Engineer: The target is a YbjN domain-containing protein from Pseudomonadota: MDSSDFIQVSDLRSLDKAIRKLGIEAIEGVENGVPVLTVTIGRTLFMATIHNQCLKLMYRLRESDQPGGVDFSNKWNMYNFMGTLIPFTDGYAMKHETLVSNGIVAGNLKDTLTCFAQSISKFQNEWFTLTT

The starting nanobody is: DVQLVESGGGLVQPGGSLRLSCAASGDISFLFAMGWYRQAPGKQRELVATINYNGLTKYADSVKGRFTISRDNAKNTVYLQMNSLRPEDTAVYYCNAIILRLGGDVYHYWGQGTLVTVSS

Predicted starting complex, target first:
Amino acid sequence: MDSSDFIQVSDLRSLDKAIRKLGIEAIEGVENGVPVLTVTIGRTLFMATIHNQCLKLMYRLRESDQPGGVDFSNKWNMYNFMGTLIPFTDGYAMKHETLVSNGIVAGNLKDTLTCFAQSISKFQNEWFTLTT
Amino acid sequence: DVQLVESGGGLVQPGGSLRLSCAASGDISFLFAMGWYRQAPGKQRELVATINYNGLTKYADSVKGRFTISRDNAKNTVYLQMNSLRPEDTAVYYCNAIILRLGGDVYHYWGQGTLVTVSS
Repeated sequence: MDSSDFIQVSDLRSLDKAIRKLGIEAIEGVENGVPVLTVTIGRTLFMATIHNQCLKLMYRLRESDQPGGVDFSNKWNMYNFMGTLIPFTDGYAMKHETLVSNGIVAGNLKDTLTCFAQSISKFQNEWFTLTT
Repeated sequence: DVQLVESGGGLVQPGGSLRLSCAASGDISFLFAMGWYRQAPGKQRELVATINYNGLTKYADSVKGRFTISRDNAKNTVYLQMNSLRPEDTAVYYCNAIILRLGGDVYHYWGQGTLVTVSS
């Protein structure tokens, strides 16, 4: 797959095919009863799906009885743009959403996935520093 | 489940050195970080040093420059090189591991501890 190729990513099946052609590991999974792709890049694992003509990426970090920090999340969102951080009562979620209603350039799909994985790694390290 | 086994503790004179080891075994998904905490009698457990899978470290101020943490990812083992030991370093040293499970769940595990005594 050439990075300049323009591809249609309209549903989970076409997303799966595209991700695999980019050489990225993806397997079918379920999140809250909804079929998703579980994408692995390096040591990061996140979910990807197509909903309402949007590519949706989501990562969760869960730690029982450890609420996510609101101030930390606000600071993250001010200075980071590949992954919006959301505090929960048991940790954090990170999400990124982009329209793909008219397709996507293959290189941009790859960059979106790899940049989201990089944001997860950066977040994990900052979370580690905050909690230790 | 996950088990942590510490070794290398003992009695040493002030100014001496010891090397602690901690090996993790069991159901290890992603061993994100390992570290050492210590507890002296009558005191709260305190951080000594931690290291994550990328080599990012954190040290207590009281041990900076004297202690070095390192990690062998292939063996799931963390080491603490303790140099220029002082009587106030006397404590039970506990290994800690942070494991990230698939789906993002965080788990903390602790060893049973190894005693370090620094005394003439």

Analyst: All structures and changes in binding here are computed, not measured.

Engineer: Numbering sequentially along each chain, what does G103L do in the binder's CDR3? Gly103 makes a backbone hydrogen bond to the target's Arg62.

Analyst: The variant ranks worse. It has no reliable pose, so the cause is unclear, though glycine's flexibility may help in the starting loop.

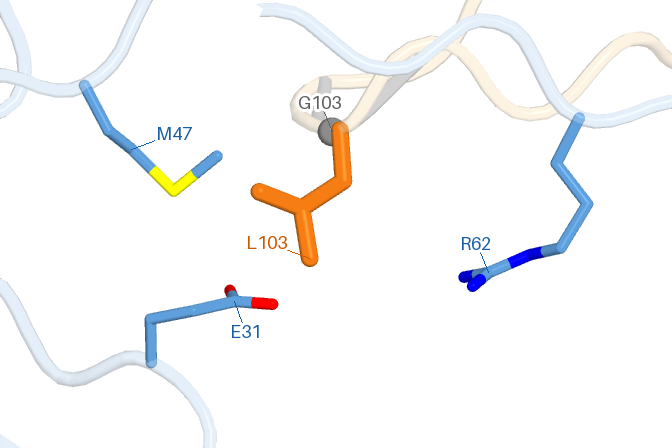
G103L near target Glu31, Met47 and Arg62, with the old side chain gray, the new one orange and target residues blue. Throughout, dashed lines are the polar contacts of just the one model drawn; only those that persist from model to model count as bonds in the text.

Engineer: What about N52I, N54Q, I98D and L100M? On the target, Asn52 hydrogen-bonds to Asn125, which Asn54 grazes. Asn52 and Ile98 pack against Phe128, and Leu100 against Gln124 and Trp127.

Analyst: Predicted affinity is far lower, with no dependable placement. A charge beside an aromatic ring and a lost hydrogen bond are plausible costs, but neither is isolated.

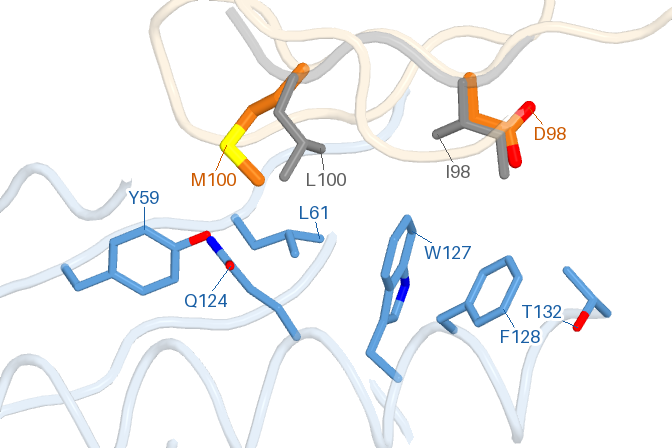
L100M and I98D laid onto the baseline pose, near target Gln124, Trp127 and Phe128.

Engineer: And I98A alone, shortening the CDR3 side chain that rests on the target's Phe128?

Analyst: It ranks lower, and its pose is uncertain. Alanine is probably too small to cover that hydrophobic surface.

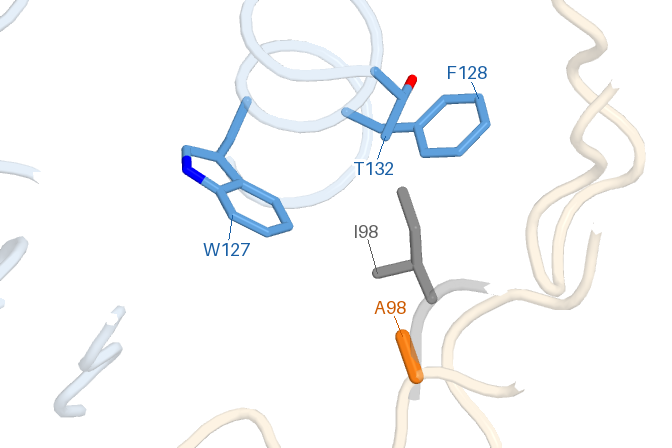
I98A beside target Trp127 and Phe128.

Engineer: Suppose F30G, T57I, R101Y and G103L come together. Phe30 lies against the target's Arg43, Gly103 bonds to its Arg62, and Thr57 and Arg101 make no lasting contact.

Analyst: The ranking is about the same, so the baseline stays. Gly30, Ile57 and Tyr101 have no stable contacts, while Leu103 packs against target Leu45 and Met47. The binder's Leu31 backbone gains a hydrogen bond to target Arg43, and its Asn54 bonds to target Ser121 and Asn125. Leucine can therefore fit at 103 in this company, perhaps because gains offset losses.

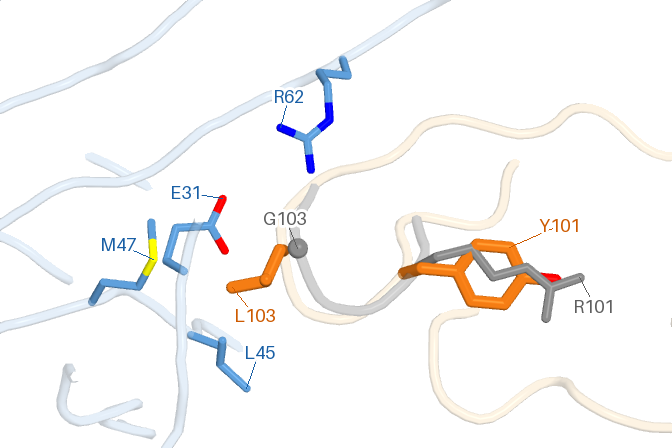
G103L and R101Y near target Leu45, Met47 and Arg62.

Engineer: How does L100I fare? Leu100, in CDR3, sits against Gln124 and Trp127 on a target helix.

Analyst: The modelled interface improves, making this the baseline. Ile100 keeps those partners. The binder's Leu31 gains a backbone hydrogen bond to target Arg43, while Phe30 loses its packing on that arginine and Phe32 its packing on target Trp127. Branching nearer the backbone may steady the loop, though the contacts alone don't explain the gain.

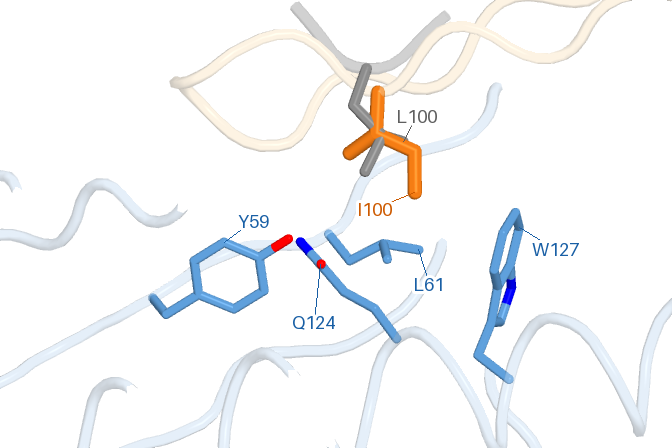
L100I beside target Gln124 and Trp127.

Engineer: Then F30I in CDR1, where Phe30 now only brushes the target's Arg43?

Analyst: The ranking is essentially unchanged, and the substitution is not kept. Ile30 is just as peripheral, suggesting the ring contributes little.

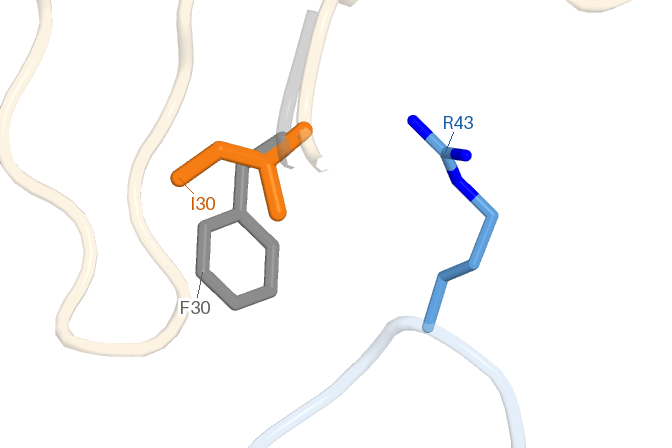
F30I beside target Arg43.

Engineer: Take L31Y, A33R, Y53F and I98L. Leu31 and Tyr53 meet the target's Arg43, Ala33 its Phe128, and Ile98 its Trp127 and Phe128.

Analyst: This variant is much less likely to bind, by the model, and finds no convincing pose. A long, charged arginine may crowd the space alanine occupies, but the other substitutions could contribute.

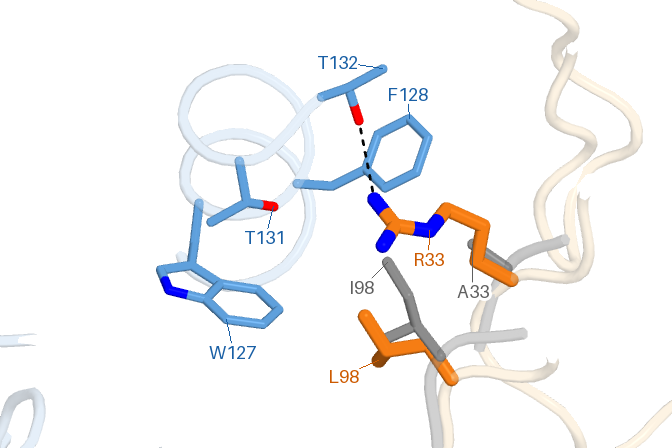
A33R and I98L near target Trp127 and Phe128.

Engineer: What of F30V, K58L, L102I and G104D? On the target, Phe30 grazes Arg43 and Leu102 touches Leu45. Lys58 bonds to the backbone of Thr129 and Thr132, and Gly104 pairs backbone to backbone with Arg62.

Analyst: It ranks far worse, with no trustworthy pose. Leucine cannot make lysine's side-chain hydrogen bonds, and aspartate may disturb the backbone pairing. Their effects can't be separated here.

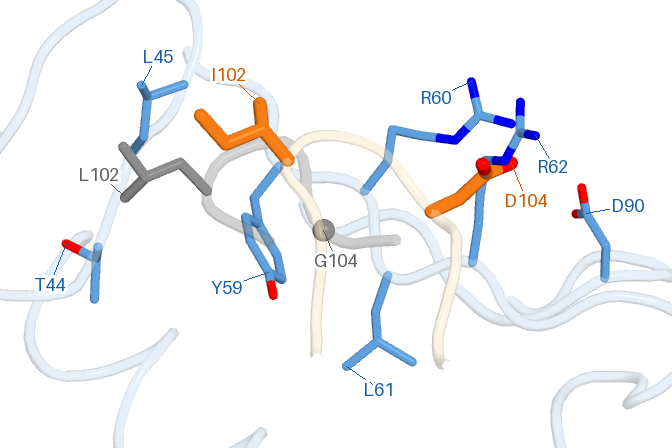
G104D and L102I laid onto the baseline pose, near target Leu45, Arg60 and Arg62.

Engineer: And K58H by itself? Besides those hydrogen bonds, Lys58 packs against the target's Thr132.

Analyst: Predicted affinity is lower. His58 only skims Thr132, and the hydrogen bonds disappear. The binder's Phe30 regains target Arg43, but Leu31 loses its bond there and Ile100 leaves target Trp127. Histidine probably lacks the reach and charge that suit backbone carbonyls at a helix end.

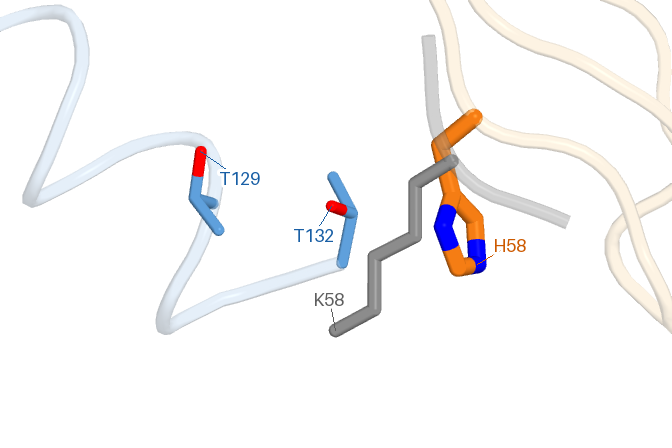
K58H near target Thr129 and Thr132.

Engineer: Consider N52M, N54T, I100V and G104T. On the target, Asn52 engages Asn125 and Phe128, Asn54 brushes Asn125, Ile100 touches Gln124 and Trp127, and Gly104 pairs with Arg62.

Analyst: The modelled interface deteriorates sharply, leaving no reliable pose. Methionine gives up asparagine's hydrogen bonding and threonine adds bulk at 104, although no single cause is established.

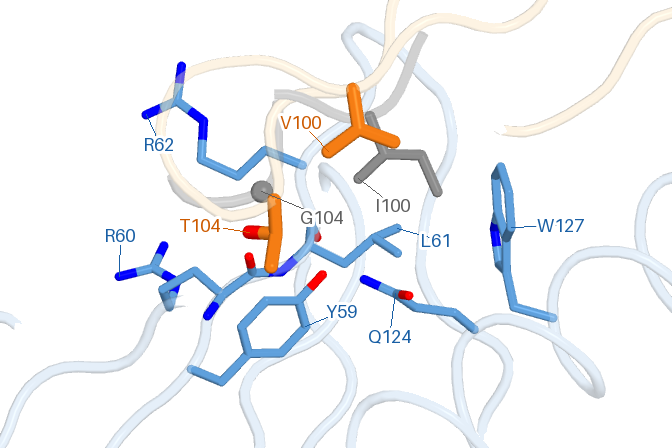
G104T and I100V laid onto the baseline pose, near target Arg62, Gln124 and Trp127.

Engineer: What happens with only G104I, at that backbone pairing with the target's Arg62?

Analyst: The variant ranks far lower and cannot be placed confidently. Every replacement tried at 104 comes with a large drop, and this one is isolated. The loop likely needs glycine's small size or backbone freedom to lie against the target strand.

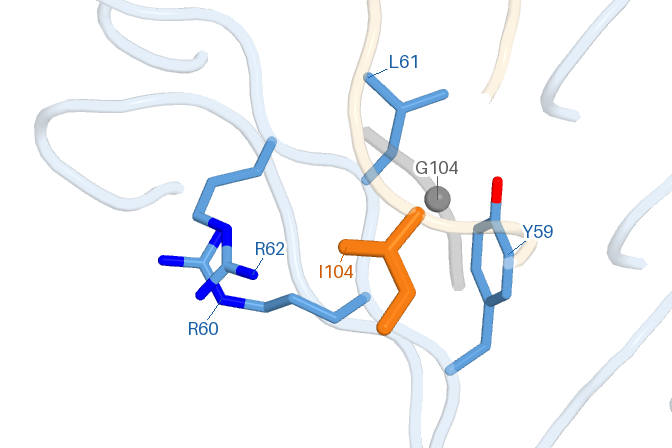
G104I beside target Tyr59, Arg60, Leu61 and Arg62.

Engineer: How about A33W, T50N, I100T and D105N? Ala33 and Thr50 contact the target's Phe128, Ile100 its Gln124 and Trp127, and Asp105 forms a salt bridge with its Arg62.

Analyst: Binding is much less likely, by the model, and the pose is unresolved. Tryptophan may be too large at 33, or the polar replacements may weaken packing. The salt bridge's importance can't be judged from this combination.

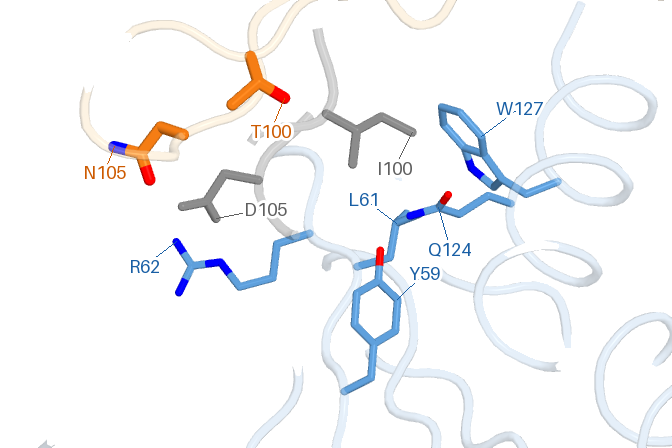
I100T and D105N laid onto the baseline pose, near target Arg62, Gln124 and Trp127.

Engineer: And T50D, N52H, L102Q and V106Y? On the target, Thr50 and Asn52 meet Phe128, Asn52 bonds to Asn125, and Leu102 touches Leu45. Val106 nestles among Leu61, Arg62, Glu63 and Trp127, pairing with the Arg62 backbone.

Analyst: Predicted affinity is far lower, without a credible pose. Tyrosine might overfill valine's niche, and aspartate is a poor partner for phenylalanine, but both explanations are tentative.

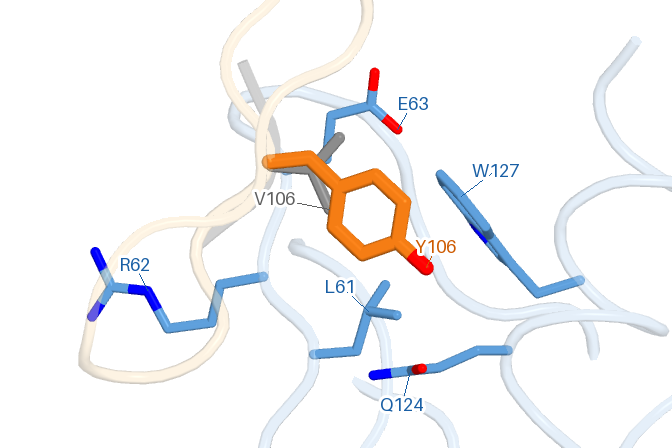
V106Y laid onto the baseline pose, among target Leu61, Arg62, Glu63 and Trp127.

Engineer: What does Y53I do in CDR2, where Tyr53 leans on the target's Arg43?

Analyst: It ranks better and becomes the baseline. Ile53 still packs against Arg43, and the binder's Phe32 recovers contact with target Trp127. A compact hydrophobic side chain may suit the arginine's aliphatic stem while letting neighboring loops settle.

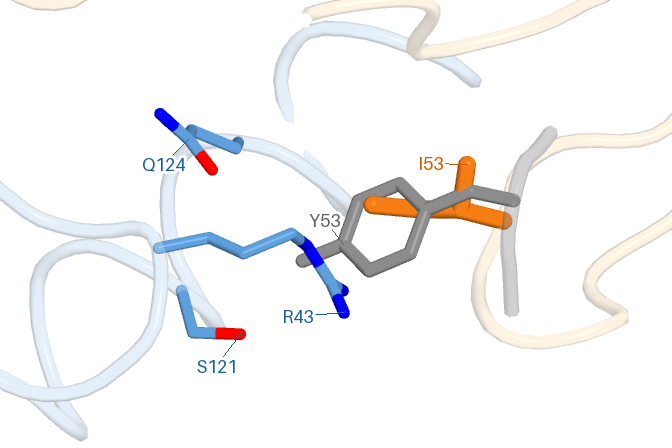
Y53I near target Arg43, Ser121 and Gln124.

Engineer: Take I98L, I99L, L102G and D105K in CDR3. Ile98 now rests on the target's Trp127, Leu102 on its Leu45, and Asp105 bridges to its Arg62. Ile99 has no lasting contact.

Analyst: This variant ranks higher, and all four substitutions carry forward. Leu98 keeps Trp127, Leu99 and Gly102 make no stable contact, and Lys105 only grazes Arg62. The binder's Gly103 regains its backbone bond to Arg62, and Lys58 shifts from target Thr132 to the Thr131 backbone. The salt bridge and Leu45 contact appear dispensable here. Added flexibility may help the backbone pairing, but no substitution can be credited alone.

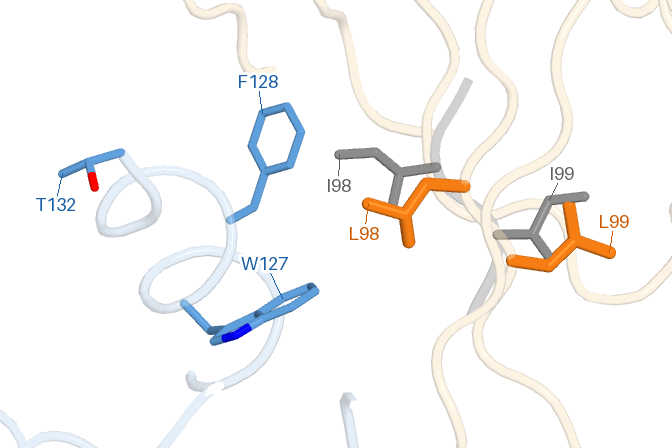
I98L and I99L near target Trp127 and Phe128.

Engineer: What about L56P in CDR2? Leu56 packs against the target's Asn125 and Phe128.

Analyst: The modelled interface deteriorates greatly, so the baseline stands. Pro56 has no persistent target contact. The binder's Lys58 loses its bond to target Thr131, although Leu98 picks up target Phe128. Proline probably both removes useful packing and constrains the loop.

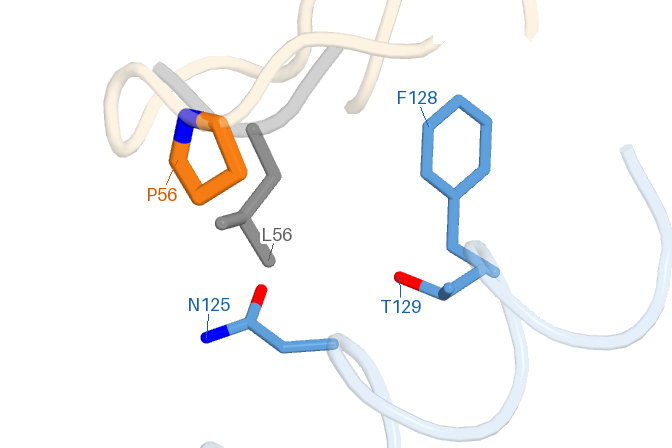
L56P near target Asn125, Phe128 and Thr129.

Engineer: Which design is best overall, and what does this target want?

Analyst: The best carries Y53I, I98L, I99L, L100I, L102G and D105K. It ranks far better than the start, with moderate confidence in its predicted interface: DVQLVESGGGLVQPGGSLRLSCAASGDISFLFAMGWYRQAPGKQRELVATININGLTKYADSVKGRFTISRDNAKNTVYLQMNSLRPEDTAVYYCNALLIRGGGKVYHYWGQGTLVTVSS

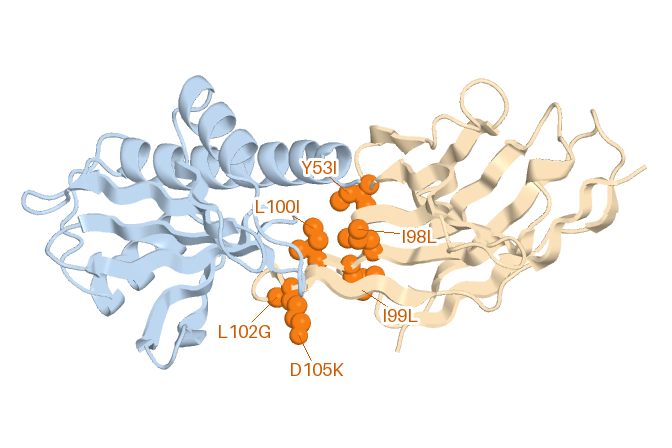
The final complex, with the target pale blue, the binder pale orange and side chains that differ from the start as orange spheres.

The predictions favor close packing on the target helix bearing Gln124, Trp127 and Phe128. The binder supplies it through Phe32, small Ala33 and Thr50, Leu56, a sizeable aliphatic residue at 98 and isoleucine at 100. Binder Asn52 and Asn54 offer amides to target Asn125, and long, charged Lys58 reaches the backbone near the helix end.

At the target's Arg62, they favor backbone hydrogen bonds from binder Gly103, Gly104 and Val106, with no apparent need for a salt bridge. Binder His108 bonds to target Glu63, while Ile53 and the Leu31 backbone hold target Arg43.

They disfavor bulk at binder position 104, proline at 56, alanine at 98, histidine at 58 and leucine at 103 on its own. Large or charged residues at 33, 50 and 106 also look risky, though that evidence comes only from combined substitutions.